The target is an endonuclease from Thermococcus, or possibly one domain of it: MDILFDFEPETVRDEEDLEKQLYQYLKARLGSRVTRQYPAGDQKIDIAVDGRVGIEIKIAESRSKLQRLAGQVLDYVEYFDEVIAVILDVGANVDIDNYIKKLRQLGAEVVVLEGDIKRKGRSREIIIKDARRKIIIR

Our starting binder is a nanobody, numbered sequentially along its chain: EVQLVESGGGVVQPGGSLRLSCVASRIPGDLNAMAWYRQTPGNQRDWLATIVRRRARNYADSVKGRFTVSRDNAKNTVYLQMNSLRPEDTALYYCRDVLGDYWGQGTLVTVSS

The two are predicted to dock like this:
Amino acid sequence: MDILFDFEPETVRDEEDLEKQLYQYLKARLGSRVTRQYPAGDQKIDIAVDGRVGIEIKIAESRSKLQRLAGQVLDYVEYFDEVIAVILDVGANVDIDNYIKKLRQLGAEVVVLEGDIKRKGRSREIIIKDARRKIIIR
Amino acid sequence: EVQLVESGGGVVQPGGSLRLSCVASRIPGDLNAMAWYRQTPGNQRDWLATIVRRRARNYADSVKGRFTVSRDNAKNTVYLQMNSLRPEDTALYYCRDVLGDYWGQGTLVTVSS
């Protein structure tokens, strides 16, 4: 069992930034075992490890985004031995605890990051708080 | 709209078995993730088991090894096989469409010594 400690994302603007940071973190440790945008039926999961562990990333800024994540997990559990949902909680009013429970009931592991949205010039940034989270790849 | 109807509840002795049924009346599409819950008076509903399509995905520790979830897609029915029943399993049992947030009205199971 591989254990990944101390993933410390920097400020992100969107899901793609967070995905790239996690990918780079995992790639540095696992090399060619890590793939971005890995095929799963007609979809692509954000990150796969050994084609066996699938990781999907979502910023929890609306209920519709969390509902889409739940639908994705429903599909991905058919293709991967493990599915990990990485959720960035930005304090939006989206009933996030309910969705975390749903995702776990569907068979996913859930990793929750917390962040604050800050304006920076013409764009937003999300400052990640207490970002050290264990990501366990079994 | 989805209607879910539970049945199969009743009174059973400790150590006994029951099979609950949940019939979905809505035509097929989005009932891919179904779950069973139970509720005792004065408490929140406790999740028990989830089935995604035809495969049981997870069980609560309190029922693992004793309860089995399954489904028959031809009948639009999800089952909960409950074995080795205990008095603490006495509850109102609900099925749920996880993604659509639809609930049935429940079926009562009483396990009495």
């Amino acid at each position: 069992m591989d254990i990944l400690f101390d993933f410390e994302p920097e400020t992100v603007r969107d899901e793609e930034d967070l995905e790239k940071q996690l990918y780079q973190y995992l790639k540095a440790r696992l090399g060619s075992r890590v793939t971005r945008q890995y095929p799963a039926g007609d979809q692509k999961i954000d990150i796969a490890v050994d084609g066996r562990v699938g990781i999907e990333i979502k910023i929890a800024e609306s209920r519709s985004k969390l509902q889409r994540l739940a639908g994705q997990v429903l599909d991905y559990v058919e293709y991967f031995d493990e599915v990990i949902a990485v959720i960035l909680d930005v304090g939006a009013n989206v009933d996030i605890d309910n969705y975390i429970k749903k995702l776990r009931q569907l068979g996913a592991e859930v990793v929750v990051l917390e962040g604050d949205i800050k304006r920076k010039g013409r764009s937003r940034e999300i400052i990640i708080k207490d970002a050290r989270r264990k990501i366990i790849i079994r | 709209e989805v209607q879910l109807v539970e049945s199969g509840g009743g009174v059973v002795q400790p150590g006994g078995s029951l099979r609950l049924s949940c019939v979905a009346s809505r035509i097929p599409g989005d009932l891919n993730a179904m779950a069973w819950y139970r509720q005792t008076p004065g408490n929140q509903r406790d999740w028990l088991a989830t089935i995604v399509r035809r495969r049981a995905r997870n069980y609560a520790d309190s029922v693992k090894g004793r309860f089995t979830v399954s489904r028959d897609n031809a009948k639009n029915t999800v089952y909960l096989q409950m074995n080795s029943l205990r008095p603490e399993d006495t509850a109102l049992y609900y099925c749920r469409d996880v993604l659509g947030d639809y609930w049935g009205q429940g079926t009562l199971v009483t396990v009495s010594s």

Every structure and every change in binding here is computed, and none has been confirmed by measurement.

## Position 57, R to G

The binder with R to G at position 57, in CDR2, is predicted to match the starting design. R57 rests against the target's V77, and glycine gives that up. But the binder's R55 takes over, touching V77 and hydrogen-bonding to its backbone, which may offset the loss. The starting sequence remains our working design.

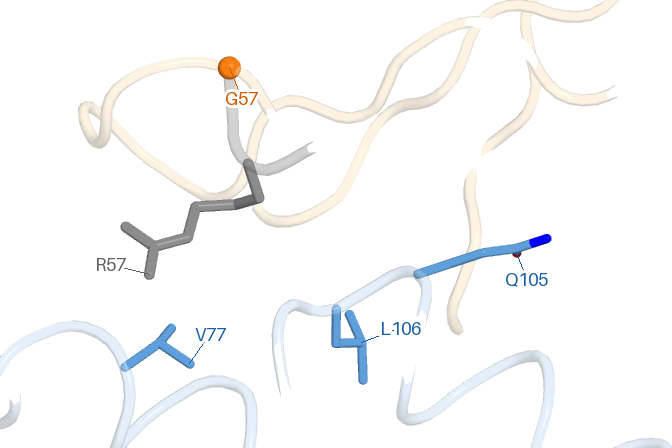
R to G at position 57 near target V77, Q105 and L106, with the old side chain gray, the new one orange and target residues blue. Throughout, dashed lines are the polar contacts of just the one model drawn; a bond that most other predictions lack is treated as absent in the text.

## Position 33, A to L

Next comes A to L at position 33, in CDR1, and the prediction is a large step back from the working design. Alanine just grazes the target's L74 and L106. With leucine, the complex can no longer be modelled reliably. Leucine would suit those neighbors chemically, so I suspect there is no room for it. We keep alanine.

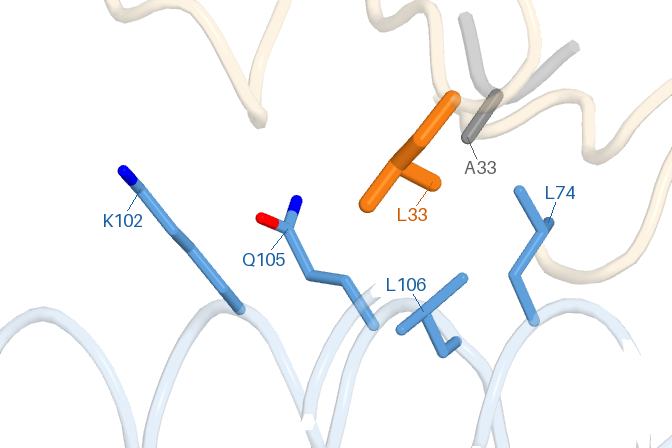
A to L at position 33, with target L74, K102, Q105 and L106.

## Position 53, R to G

The mutant with R to G at position 53, in CDR2, is expected to engage the target far less strongly than the working design. R53 forms a salt bridge with the target's D75. Glycine removes the charge and the reach together, and no convincing binding arrangement emerges. That bridge may be an anchor, and arginine stays.

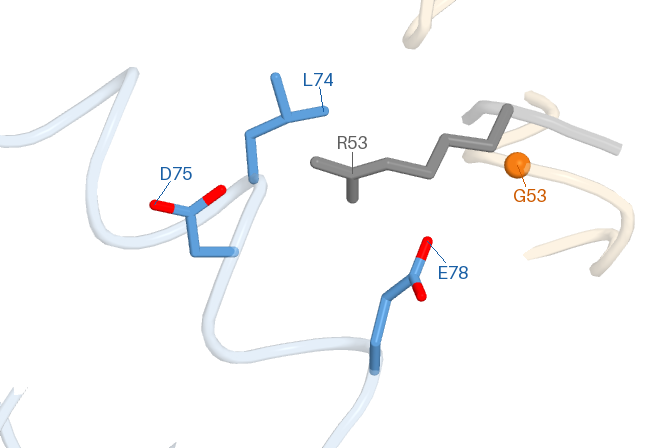
R to G at position 53, with target L74, D75 and E78.

## Position 50, T to R

T to R at position 50, in CDR2, seems to diminish predicted affinity. Threonine lies against the target's Q105 and hydrogen-bonds to its backbone. With arginine, the binder's placement becomes uncertain, perhaps because a long, charged side chain cannot fit where a short, polar one does. We leave this replacement behind.

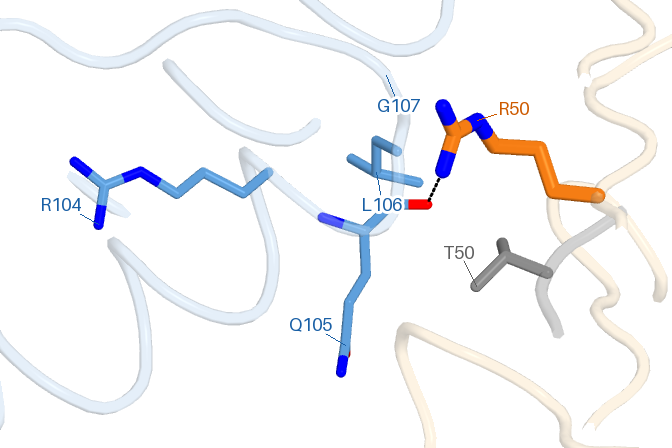
T to R at position 50, with target R104, Q105, L106 and G107.

## Position 58, N to V

By the calculation, N to V at position 58, in CDR2, appears to boost binding. Asparagine only brushes the target's R104, whereas valine settles against its G107. Glycine leaves the backbone exposed, a plausible resting place for a compact nonpolar group.

The loop's other contacts shift too. The binder's V52 and A56 replace R57 against target V77, and its R54 gains a salt bridge to E78, while T50 loses some contact with Q105. This mutant becomes the working design.

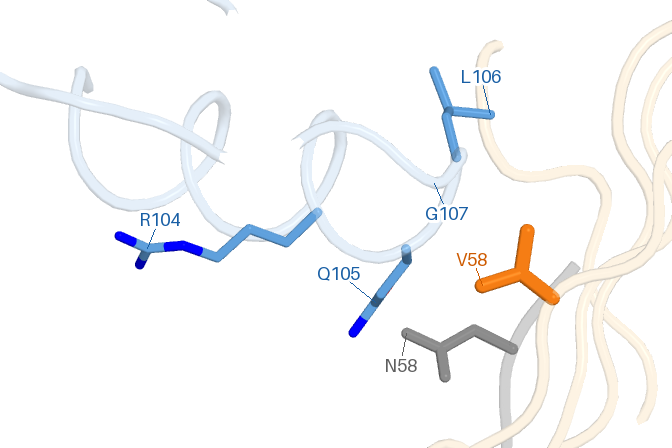
N to V at position 58, with target R104, Q105, L106 and G107.

## Position 56, A to R

The binder with A to R at position 56, in CDR2, is predicted to outbind the working design. Alanine simply touches the target's V77. Arginine keeps that contact and adds hydrogen bonds to the backbone of V77, F80 and D81.

Here a target helix gives way to a loop, and such places often have free carbonyl oxygens that suit arginine's several donors. The new bonds apparently outweigh the loss of the bridge from binder R54 to E78. We carry R56 forward.

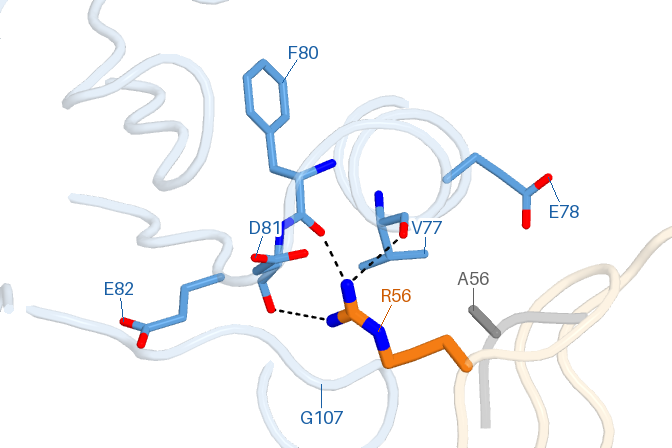
A to R at position 56, with target V77, E78, F80 and D81.

## Position 32, N to D

For N to D at position 32, in CDR1, we predict essentially no change from the working design. Aspartate sits more firmly against the target's L74 than asparagine does, and the binder's R53 gains a salt bridge to E78. Still, leucine offers the new charge no partner, which may explain why nothing is gained overall. We keep N32.

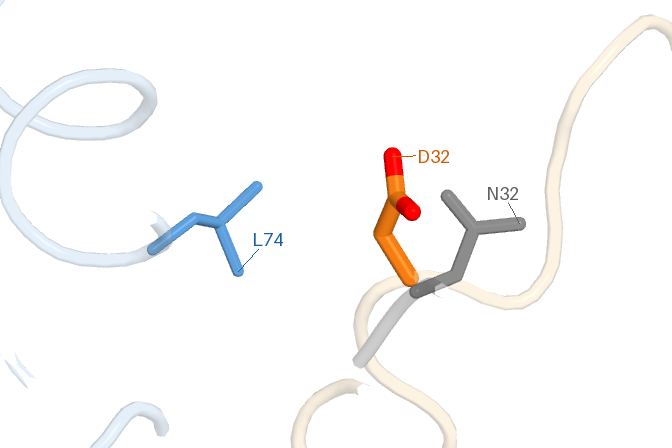
N to D at position 32, beside target L74.

## Position 53, R to S

The mutant with R to S at position 53 is modelled as engaging the target less strongly than the working design. By now, arginine lies along the target's L74 and E78 as well as pairing with D75. Serine touches and hydrogen-bonds to E78 but loses the other two. Extra nonpolar contacts from CDR3 apparently cannot make up the difference, so we retain R53.

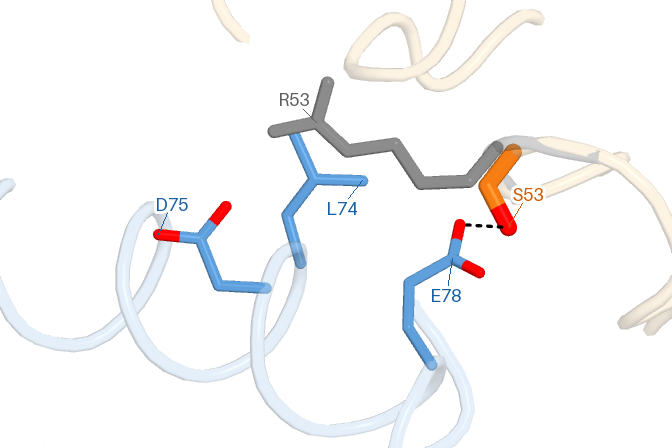
R to S at position 53, with target L74, D75 and E78.

## Position 96, R to H

R to H at position 96, in CDR3, seems to leave predicted affinity intact. Arginine puts a positive charge near the target's positive K102, while histidine makes no lasting target contact. You might expect removing that repulsion to help, but it appears to cost little in the first place. The working design is unchanged.

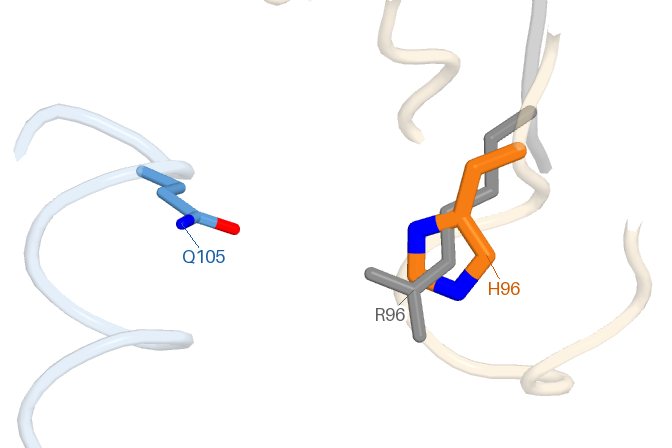
R to H at position 96, near target Q105.

## Position 58, V to S

In the model, V to S at position 58 appears to compromise binding severely. Serine fails to hold valine's contact with the target's G107. The binder's T50 also loses its hydrogen bond to Q105, and its V52 comes away from L74 and V77. Since valine fares better than both asparagine and serine, I infer that a nonpolar side chain here helps seat CDR2. Valine stays.

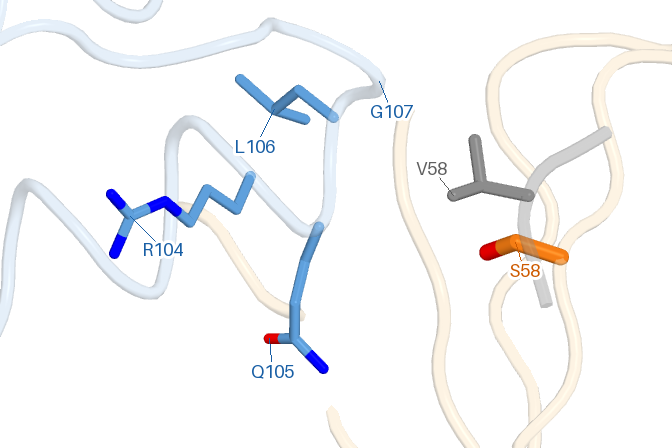
V to S at position 58, with target R104, Q105, L106 and G107.

## Position 53, R to Y

The binder with R to Y at position 53 is predicted to underperform the working design. Tyrosine preserves the contacts with the target's L74 and E78, but offers D75 a neutral hydrogen bond in place of a salt bridge. Glycine, serine and tyrosine all fall short, which suggests that this acidic patch wants positive charge as well as reach. We keep arginine.

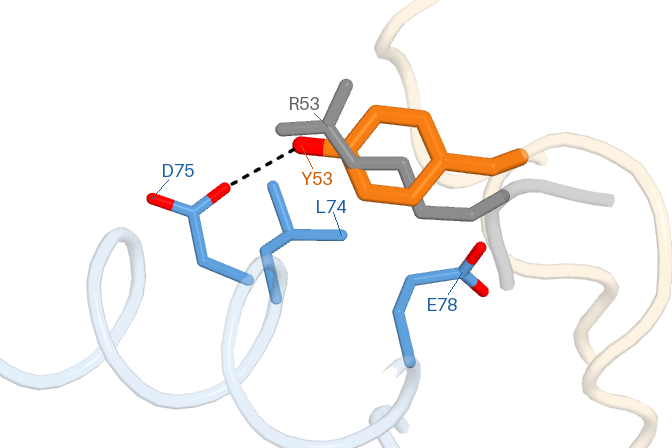
R to Y at position 53, with target L74, D75 and E78.

## Position 99, L to V

With L to V at position 99, in CDR3, computed binding is about level with the working design. Leucine presses against the target's L74 and K102, which the shorter valine scarcely reaches. The binder's neighboring V98 picks up target L106, possibly compensating. We stay with L99.

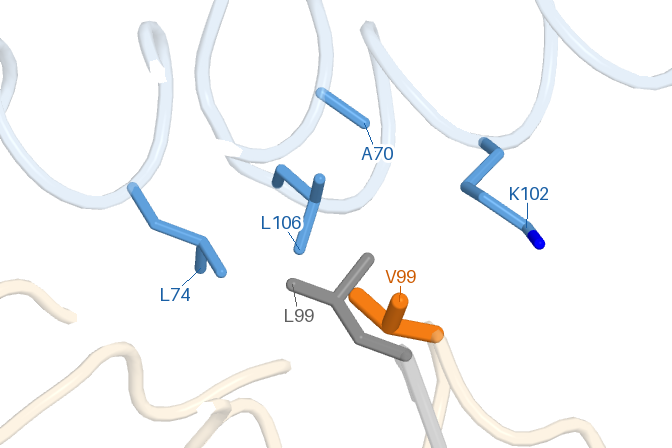
L to V at position 99, with target A70, L74, K102 and L106.

## Position 100, G to Y

The mutant with G to Y at position 100, in CDR3, is expected to engage the target more strongly than the working design. Neither residue holds a contact with the target, so direct contacts do not explain this.

Elsewhere, the binder's Y37 closes against target Q105, R96 hydrogen-bonds to that same glutamine, and V98 meets L106. Replacing a flexible glycine may steady the loop. Y100 joins the working design.

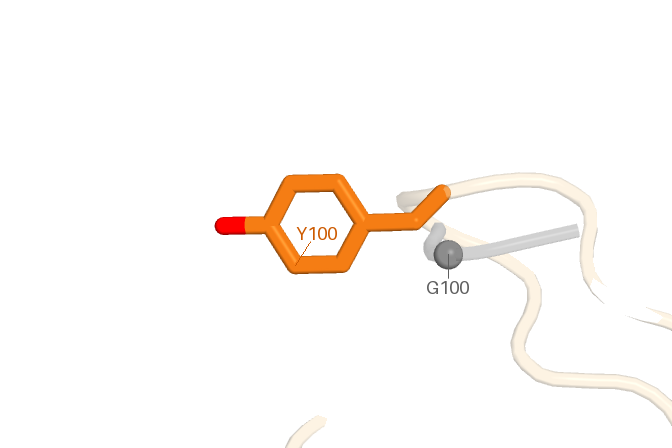
G to Y at position 100, with no target residue close enough to be drawn.

## Position 33, A to G

A to G at position 33 seems to enhance predicted affinity. Glycine, like alanine, only skims the target's L74 and L106. However, the binder's V98 now lies against K102 and makes a backbone hydrogen bond with it, and L99 reaches G71, although V58 loses its contact with G107.

Remember that leucine fares much worse here. Together, the two mutants suggest that less bulk lets CDR3 settle onto the target. We adopt G33.

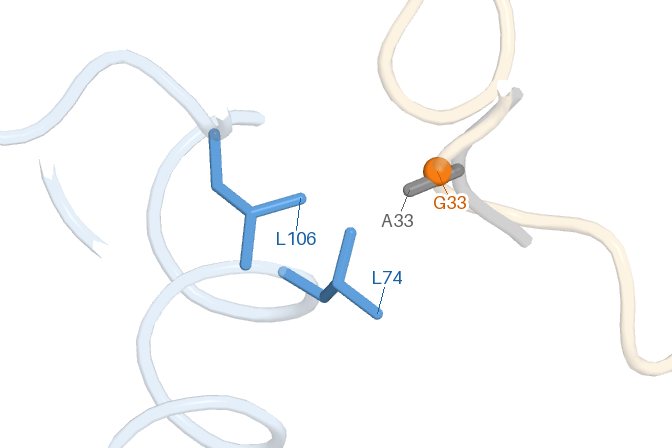
A to G at position 33, with target L74 and L106.

## Position 101, D to V

According to the prediction, D to V at position 101, in CDR3, appears to weaken binding. Aspartate forms a salt bridge with the target's K102, and valine finds no stable partner. The binder's Y37 and R96 also lose contacts with Q105. New contacts from V58, V98 and L99 apparently do not replace the charge pair, so we keep D101.

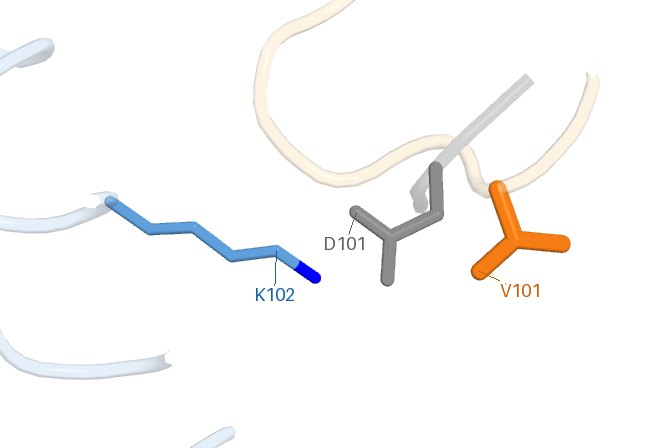
D to V at position 101, near target K102.

## What the target asks of a binder

The best design carries A to G at position 33, A to R at 56, N to V at 58 and G to Y at 100. It is predicted to bind far better than the starting nanobody, with a confidently modelled interface.

Its sequence is: EVQLVESGGGVVQPGGSLRLSCVASRIPGDLNGMAWYRQTPGNQRDWLATIVRRRRRVYADSVKGRFTVSRDNAKNTVYLQMNSLRPEDTALYYCRDVLYDYWGQGTLVTVSS

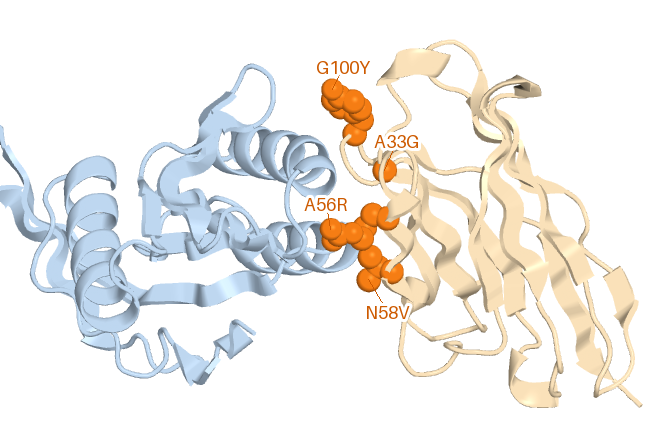
The whole final complex, with the target pale blue, the binder pale orange and side chains that differ from the start as orange spheres.

The predictions favor a nonpolar center, with the binder's V52, V98 and L99 covering the target's L74, V77 and L106. Beside it, the binder's Y37, W47 and compact, polar T50 hold target Q105. Around that center, they favor arginine at binder position 53 for target D75, arginine at 56 for the backbone around V77 and F80, and aspartate at 101 for K102.

They also favor glycine at binder position 33, valine at 58 and tyrosine at 100, the last probably acting indirectly. Positions 32, 57, 96 and 99 tolerate the replacements tried. What the predictions warn against is bulk at 33, a long charged side chain at 50, a small polar one at 58, and losing the charge at 53 or 101.